Side-chain recognition between a minibinder and cytidine deaminase

This site on cytidine deaminase poses a problem of mixed chemistry. It consists largely of loops, in which aromatic rings lie among acidic side chains and polar backbone groups. A binder that covers the rings also risks taking water away from their polar neighbours.

Target sequence: MTPEQLLALAAEAAERSYSPYSSFRVGAAIVDADGGVHTGTNIENAAFGASVCAETNAITTAAGQGVRAIRTVAVVCLDGDLCTPCGNCRQVMREFGVERVIMRDAEGNPYEMSLDDLLPRSFGPEAL

Starting binder, a helical minibinder of 63 residues: SPMNPEEEFQGEDAIDMFFRAALNKDLEEILDRVRELLLFNGLSAEVAEEIARRLREEVERAQ

All structures and effects here are computed, with outcomes drawn from comparisons of predicted interfaces rather than from measurement. Each variant carries one or more swaps in the binder and is compared with the incumbent, the best design up to that point.

(1) With p.Leu37Ile, in the binder's second helix, predicted affinity is much lower. Isoleucine meets target Tyr21 and Phe48 just as leucine does, but binder Met17 leaves target Phe48 for Val52. The two side chains are isomers, so shape is the likely issue: branching next to the backbone may disturb the packing around these rings. The starting design remains the incumbent.

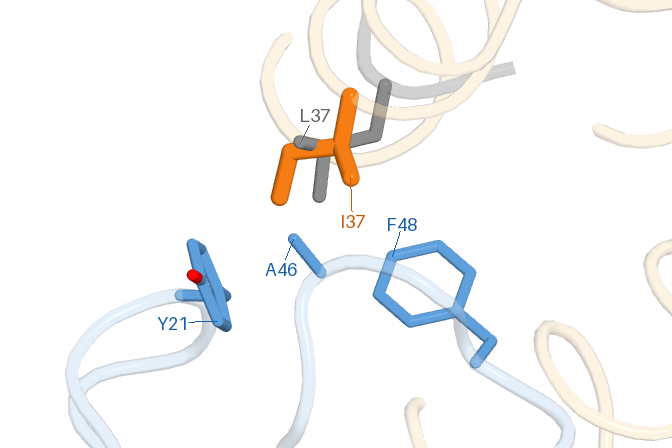
The p.Leu37Ile swap beside target Tyr21, Ala46 and Phe48, with the old side chain gray, the new one orange and target residues blue, as in all close-ups. Here and below, any dashes link polar atoms that lie close in one sampled model; the description keeps to bonds found in a majority of the models.

(2) The swap p.Phe18Met, in the first helix, is predicted to impair binding severely. Binder Phe18 rests against target Tyr21, Ser22 and Phe48, whereas the methionine variant cannot be placed reliably on the target. A flexible chain may be a poor substitute for a flat, rigid ring in these aromatic surroundings.

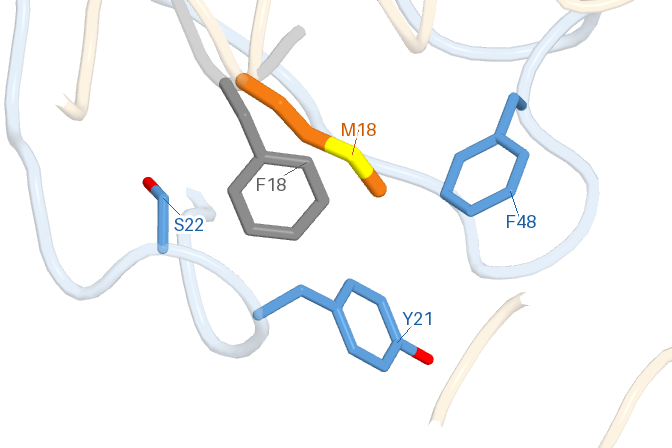
The p.Phe18Met swap, overlaid on the incumbent's pose, near target Tyr21, Ser22 and Phe48.

(3) Combining p.Phe19His in the first helix with p.Glu58Val in the third gives a far poorer predicted binder. Neither original residue touches the target consistently, yet the variant has no dependable binding pose. The contacts offer no explanation, and either swap could be responsible.

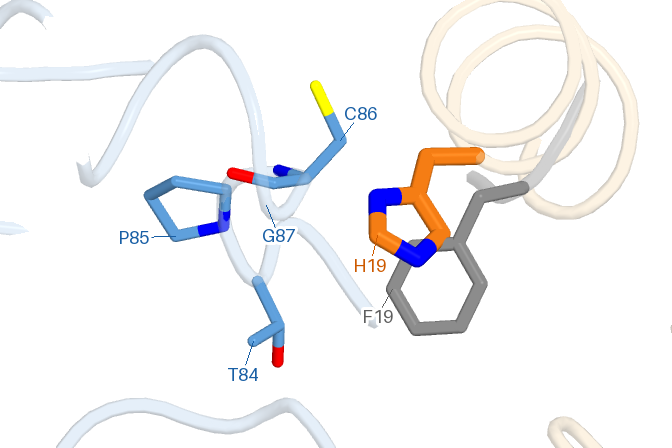
The p.Phe19His swap, overlaid on the incumbent's pose, near target Thr84, Pro85, Cys86 and Gly87.

(4) Together, p.Asp13Arg in the first helix and p.Glu36Arg in the second are predicted to improve binding. Binder Asp13 touches only target Phe48; arginine keeps that contact, reaches Asn88 and hydrogen-bonds to the backbone of Ser51. Binder Arg36, like the glutamate before it, has no lasting partner on the target. Elsewhere, binder Arg20 gains a hydrogen bond to the target's Thr84 backbone and binder Arg33 gains one to Ser23, while binder Met17 loses touch with target Ser51. Arginine's reach and donor groups plausibly suit position 13, but the gain cannot be assigned to one swap. Both are carried forward in the new incumbent.

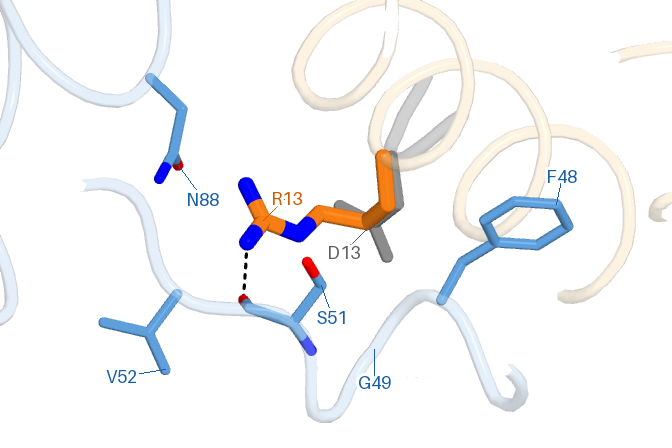
The p.Asp13Arg swap among target Phe48, Gly49, Ser51, Val52 and Asn88.

(5) Predicted affinity is far lower with p.Asn24Leu, at the end of the first helix. Binder Asn24 fits against target Phe24, Gly80 and Leu82 and hydrogen-bonds to the backbone of Asp81 and Leu82. Leucine is similar in size, but its side chain cannot form such bonds, and no convincing complex emerges. This loop probably needs a compact polar partner.

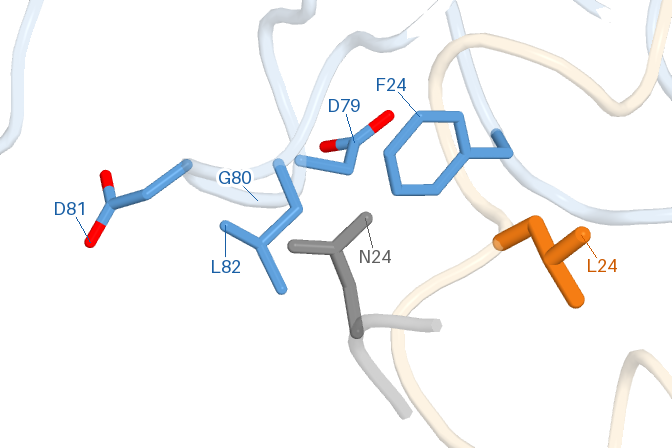
The p.Asn24Leu swap, overlaid on the incumbent's pose, beside target Phe24 and the loop from Asp79 to Leu82.

(6) The charge reversal p.Lys25Glu, in the loop after the first helix, yields a poorer predicted binder. Lysine lies against target Phe24, while glutamate only grazes Phe24 and Asp79. Binder Arg20 picks up target Cys77, but binder Arg33 loses its bond to target Ser23 and binder Leu37 loses target Ala46. A shorter, negative side chain probably covers the ring less well and is unwelcome near an aspartate.

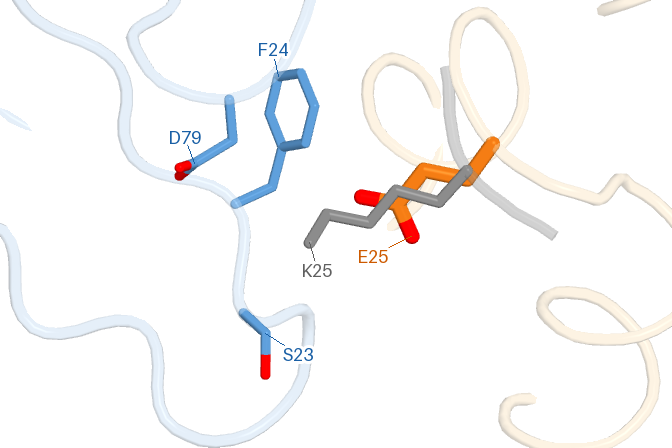
The p.Lys25Glu swap near target Ser23, Phe24 and Asp79.

(7) The pair p.Met17Glu, in the first helix, and p.Arg61Thr, in the third, is predicted to impair binding greatly. Binder Met17 touches target Glu44 and Phe48, whereas Arg61 has no regular contact. The variant's position on the target becomes uncertain. Placing a carboxylate beside another carboxylate and a nonpolar ring is a plausible cause, although the two swaps are not tested separately.

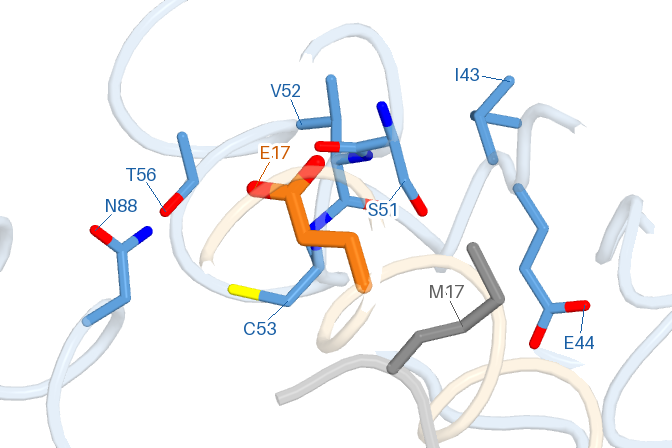
The p.Met17Glu swap, overlaid on the incumbent's pose, near target Glu44, Ser51, Val52 and Asn88.

(8) A variant carrying p.Leu37Ser and p.Glu58Ile has much lower predicted affinity. Binder Leu37 spans target Tyr21, Ala46 and Phe48, but serine reaches only Phe48; position 58 stays clear of the target. Binder Arg33 also loses a bond to the target's Ser22 backbone and binder Asn41 loses target Phe48, while binder Met17 regains target Ser51. Serine seems too small and polar to fill leucine's place, though the second swap may contribute.

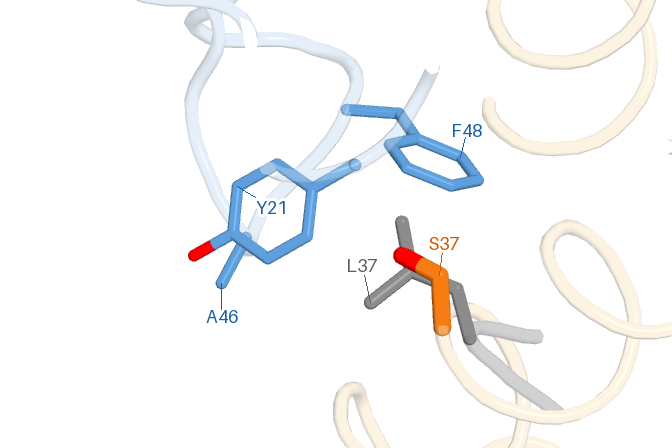
The p.Leu37Ser swap beside target Tyr21, Ala46 and Phe48.

(9) On its own, p.Arg13Thr makes a far poorer predicted binder. Binder Arg13 links target Phe48, Asn88 and the Ser51 backbone, and with threonine the model finds no trustworthy arrangement. Short reach is probably only part of the reason, since the starting design docks with a short aspartate here. Threonine's branched side chain may also sit badly in the helix.

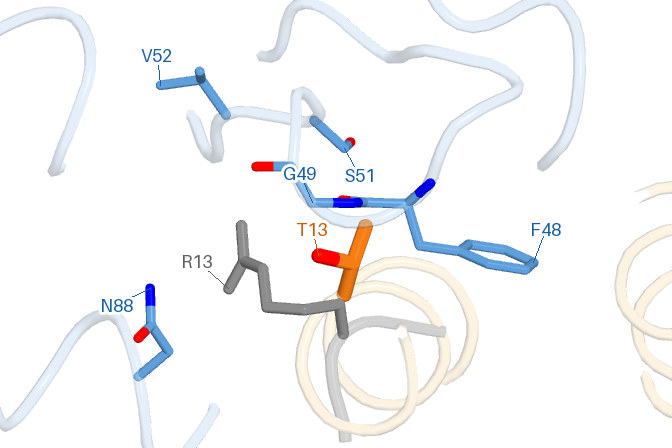
The p.Arg13Thr swap, overlaid on the incumbent's pose, near target Phe48, Ser51 and Asn88.

(10) When p.Ala14Asp accompanies p.Phe18Tyr, both in the first helix, predicted affinity is drastically lower. Binder Ala14 sits against target Phe48, and binder Phe18 against target Tyr21 and Ser22. The variant has no well-defined pose. Each swap adds polarity and bulk to a nonpolar side chain at the interface, so either could crowd the site or bury an unpaired polar group.

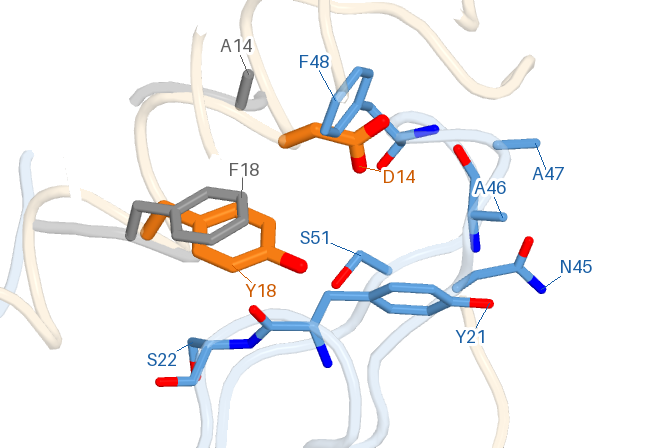
The p.Phe18Tyr and p.Ala14Asp swaps, overlaid on the incumbent's pose, near target Tyr21, Ser22, Ala46 and Phe48.

(11) Two first-helix swaps, p.Asp16Arg and p.Asn24Arg, are predicted to impair binding heavily. Binder Asp16 touches target Cys86 and Asn88, and binder Asn24 bonds to the target backbone at Asp81 and Leu82. With both arginines, the complex cannot be modelled with confidence. Arginine can donate hydrogen bonds but may be too long for asparagine's niche; the share due to position 16 is unknown.

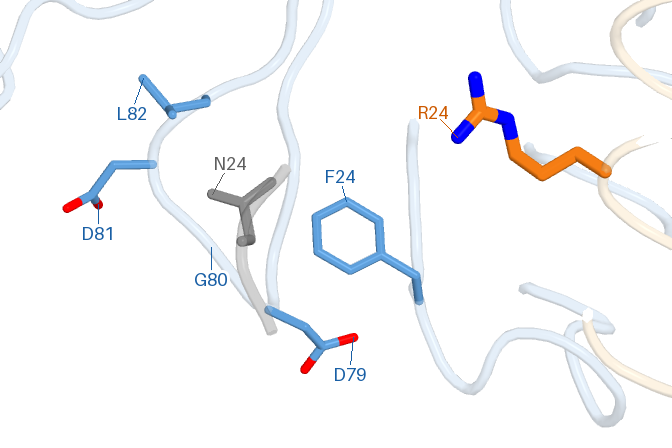
The p.Asn24Arg swap, overlaid on the incumbent's pose, beside target Phe24, Gly80, Asp81 and Leu82.

(12) The variant with p.Arg13Ser and p.Arg20Phe is a much poorer predicted binder. In the first helix, binder Arg20 runs past target Phe24, Val26 and Cys83, forms a salt bridge with Glu55 and hydrogen-bonds to the backbone of Cys83 and Thr84. Phenylalanine offers neither charge nor side-chain donors, and serine lacks the reach of Arg13. No reliable pose remains, and both losses may matter.

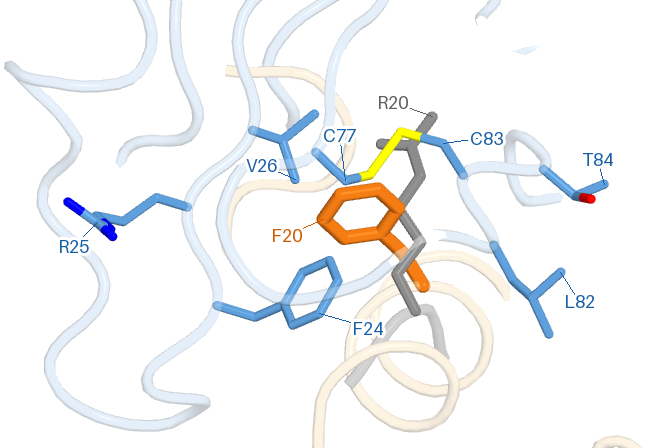
The p.Arg20Phe swap, overlaid on the incumbent's pose, among target Phe24, Val26, Cys77, Cys83 and Thr84.

(13) With p.Arg13Ile and p.Arg20Tyr, predicted affinity is far lower. Binder Ile13 retains only target Phe48. Binder Tyr20 contacts target Phe24, Cys83, Thr84 and Arg121 and hydrogen-bonds to Thr84, but the Glu55 salt bridge is gone. Binder Gln10, Lys25 and Phe40 gain contacts, while binder Leu23 and Asn24 both lose target Leu82. New contacts apparently do not repay the loss of the arginines' interactions, whose separate worth this pair cannot show.

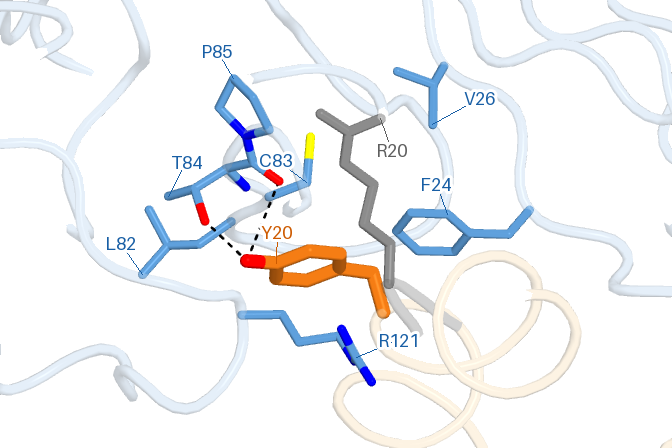
The p.Arg20Tyr swap near target Phe24, Val26, Cys83, Thr84 and Arg121.

(14) The swap p.Val34Met, in the second helix, gives a better predicted binder. Neither side chain makes steady contact with the target, and the only change at the interface is the loss of a bond from binder Arg33 to the target's Tyr21 backbone. The contacts therefore do not explain the gain. Methionine favors helices more than valine does and might support the binder's fold, but that is conjecture. This variant becomes the incumbent, retaining Arg13 and Arg36.

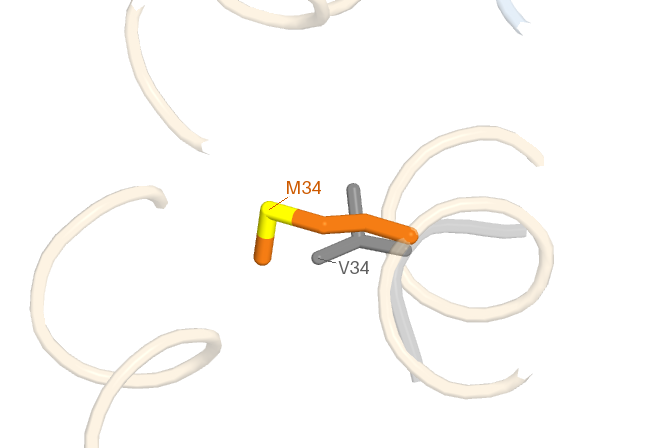
The p.Val34Met swap, with no target residue close enough to be drawn.

(15) Predicted affinity is essentially unchanged by p.Gly11Ala, in the first helix. Neither residue engages the target. Alanine generally stabilizes a helix relative to glycine, but no benefit appears here, and the incumbent keeps its glycine.

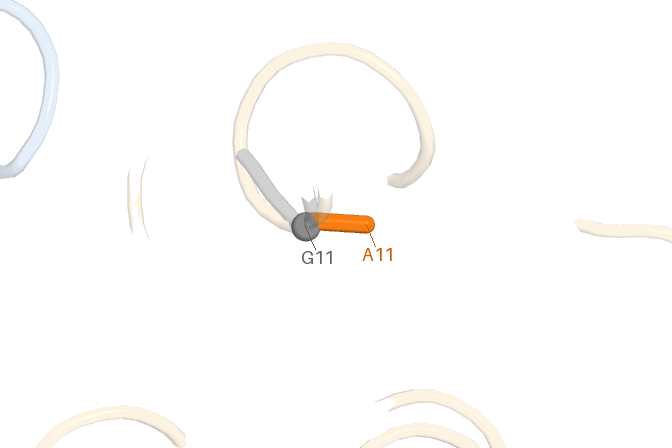
The p.Gly11Ala swap, with no target residue near enough to be shown.

(16) Pairing p.Arg13Glu with p.Asn41Gln, in the second helix, is predicted to impair binding sharply. Binder Glu13 touches target Phe48 and Gly49 and bonds to the Gly49 backbone, giving up arginine's links to Ser51 and Asn88. Binder Gln41 preserves asparagine's bond to the target's Ala46 backbone but loses Phe48, and binder Phe9 loses target Gly49. Either the altered bonding at 13 or the longer amide at 41 could account for the decline.

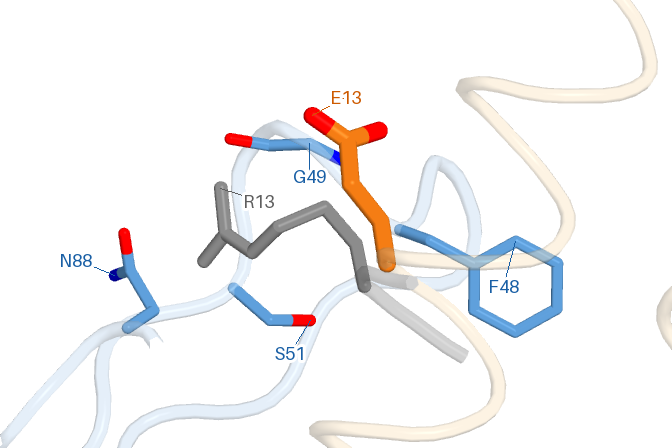
The p.Arg13Glu swap near target Phe48, Gly49, Ser51 and Asn88.

(17) With p.Lys25Glu and p.Asn41Ile together, predicted affinity is lower. In this incumbent, binder Lys25 touches target Phe24 and Asp79 and bonds to the Asp79 backbone; glutamate merely brushes these residues and Ser23. Binder Ile41 keeps target Phe48 but loses the bond to the Ala46 backbone. As in variant 6, binder Arg33 lets go of target Ser23 and binder Leu37 of target Ala46. The glutamate may therefore explain much of the effect, leaving the cost of isoleucine uncertain.

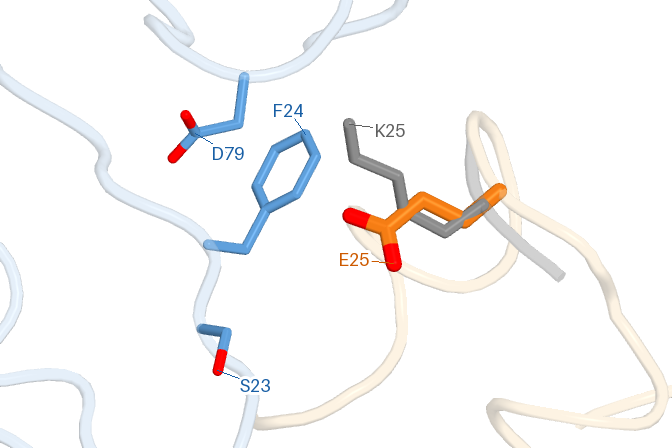
The p.Lys25Glu swap beside target Ser23, Phe24 and Asp79.

(18) The swap p.Leu37Phe produces a far poorer predicted binder. Phenylalanine meets the same target residues as leucine, Tyr21, Ala46 and Phe48, so the contacts alone do not account for the result. Taken with isoleucine and serine, it suggests that this position depends on leucine's particular size and shape.

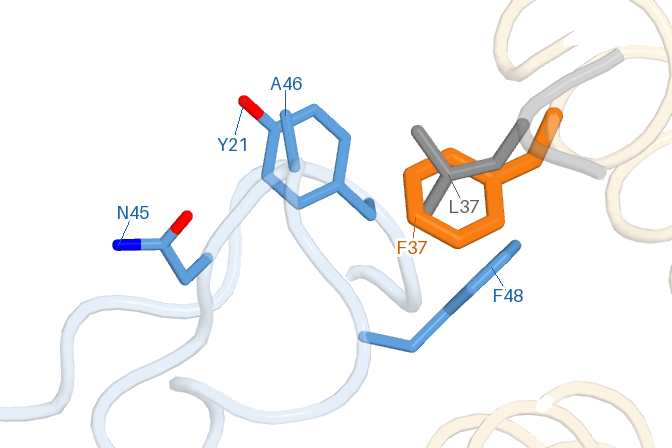
The p.Leu37Phe swap near target Tyr21, Asn45, Ala46 and Phe48.

(19) Predicted binding stays about level with p.Phe9Met, early in the first helix. Binder Phe9 touches target Gly49, whereas methionine has no persistent contact. This peripheral interaction appears to be worth little, and the swap is not carried forward.

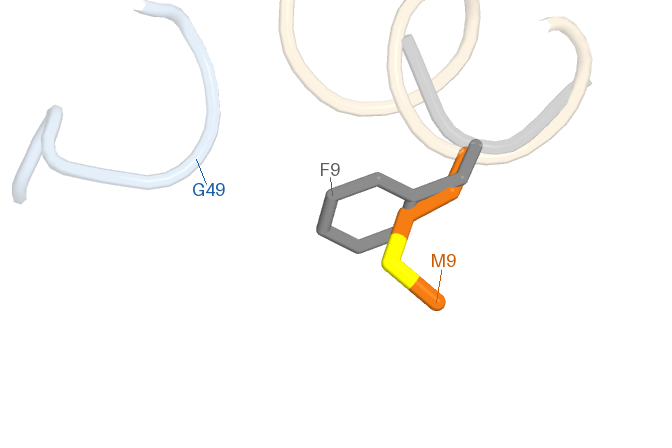
The p.Phe9Met swap beside target Gly49.

The best design overall is variant 14, which carries p.Asp13Arg, p.Val34Met and p.Glu36Arg. Its interface is modelled with confidence, and it is a far better predicted binder than the starting design.

Final sequence: SPMNPEEEFQGERAIDMFFRAALNKDLEEILDRMRRLLLFNGLSAEVAEEIARRLREEVERAQ

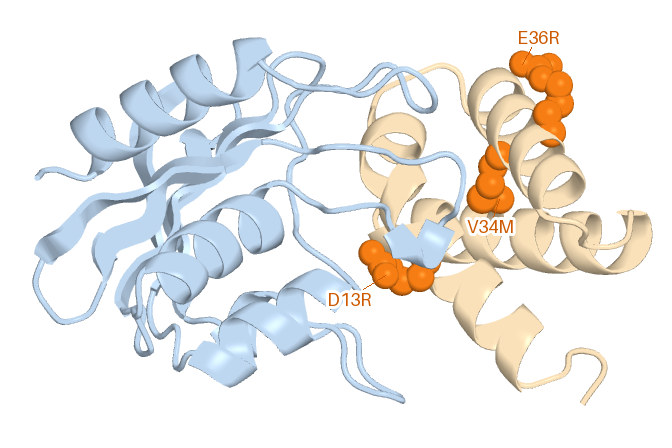
The whole final complex, with the target pale blue, the binder pale orange and side chains that differ from the start shown as orange spheres.

For this target, the predictions favor a closely fitted nonpolar patch flanked by polar anchors. Binder Ala14, Met17, Phe18, Leu37 and Leu38 form the patch against target Tyr21 and Phe48. Single swaps support leucine at 37 and phenylalanine at 18, while the case for a small residue at 14 and an uncharged one at 17 rests on paired swaps.

Among the anchors, the predictions favor a long donor, arginine, at binder position 13 to reach the target's Ser51 backbone, and a compact amide, asparagine, at 24 for the backbone of Asp81 and Leu82. Lysine is preferred to glutamate at 25, beside target Phe24 and Asp79. Binder Arg20, paired with target Glu55, and binder Asn41, bonded to the target's Ala46 backbone, also seem worth keeping, though neither is swapped alone. Away from the interface, methionine is favored at 34, and positions 9 and 11 tolerate the swaps tried.

The predictions weigh against reshaping the nonpolar patch, even conservatively, adding acidic groups near the target's own, and trading the binder's backbone-binding side chains for hydrophobic ones.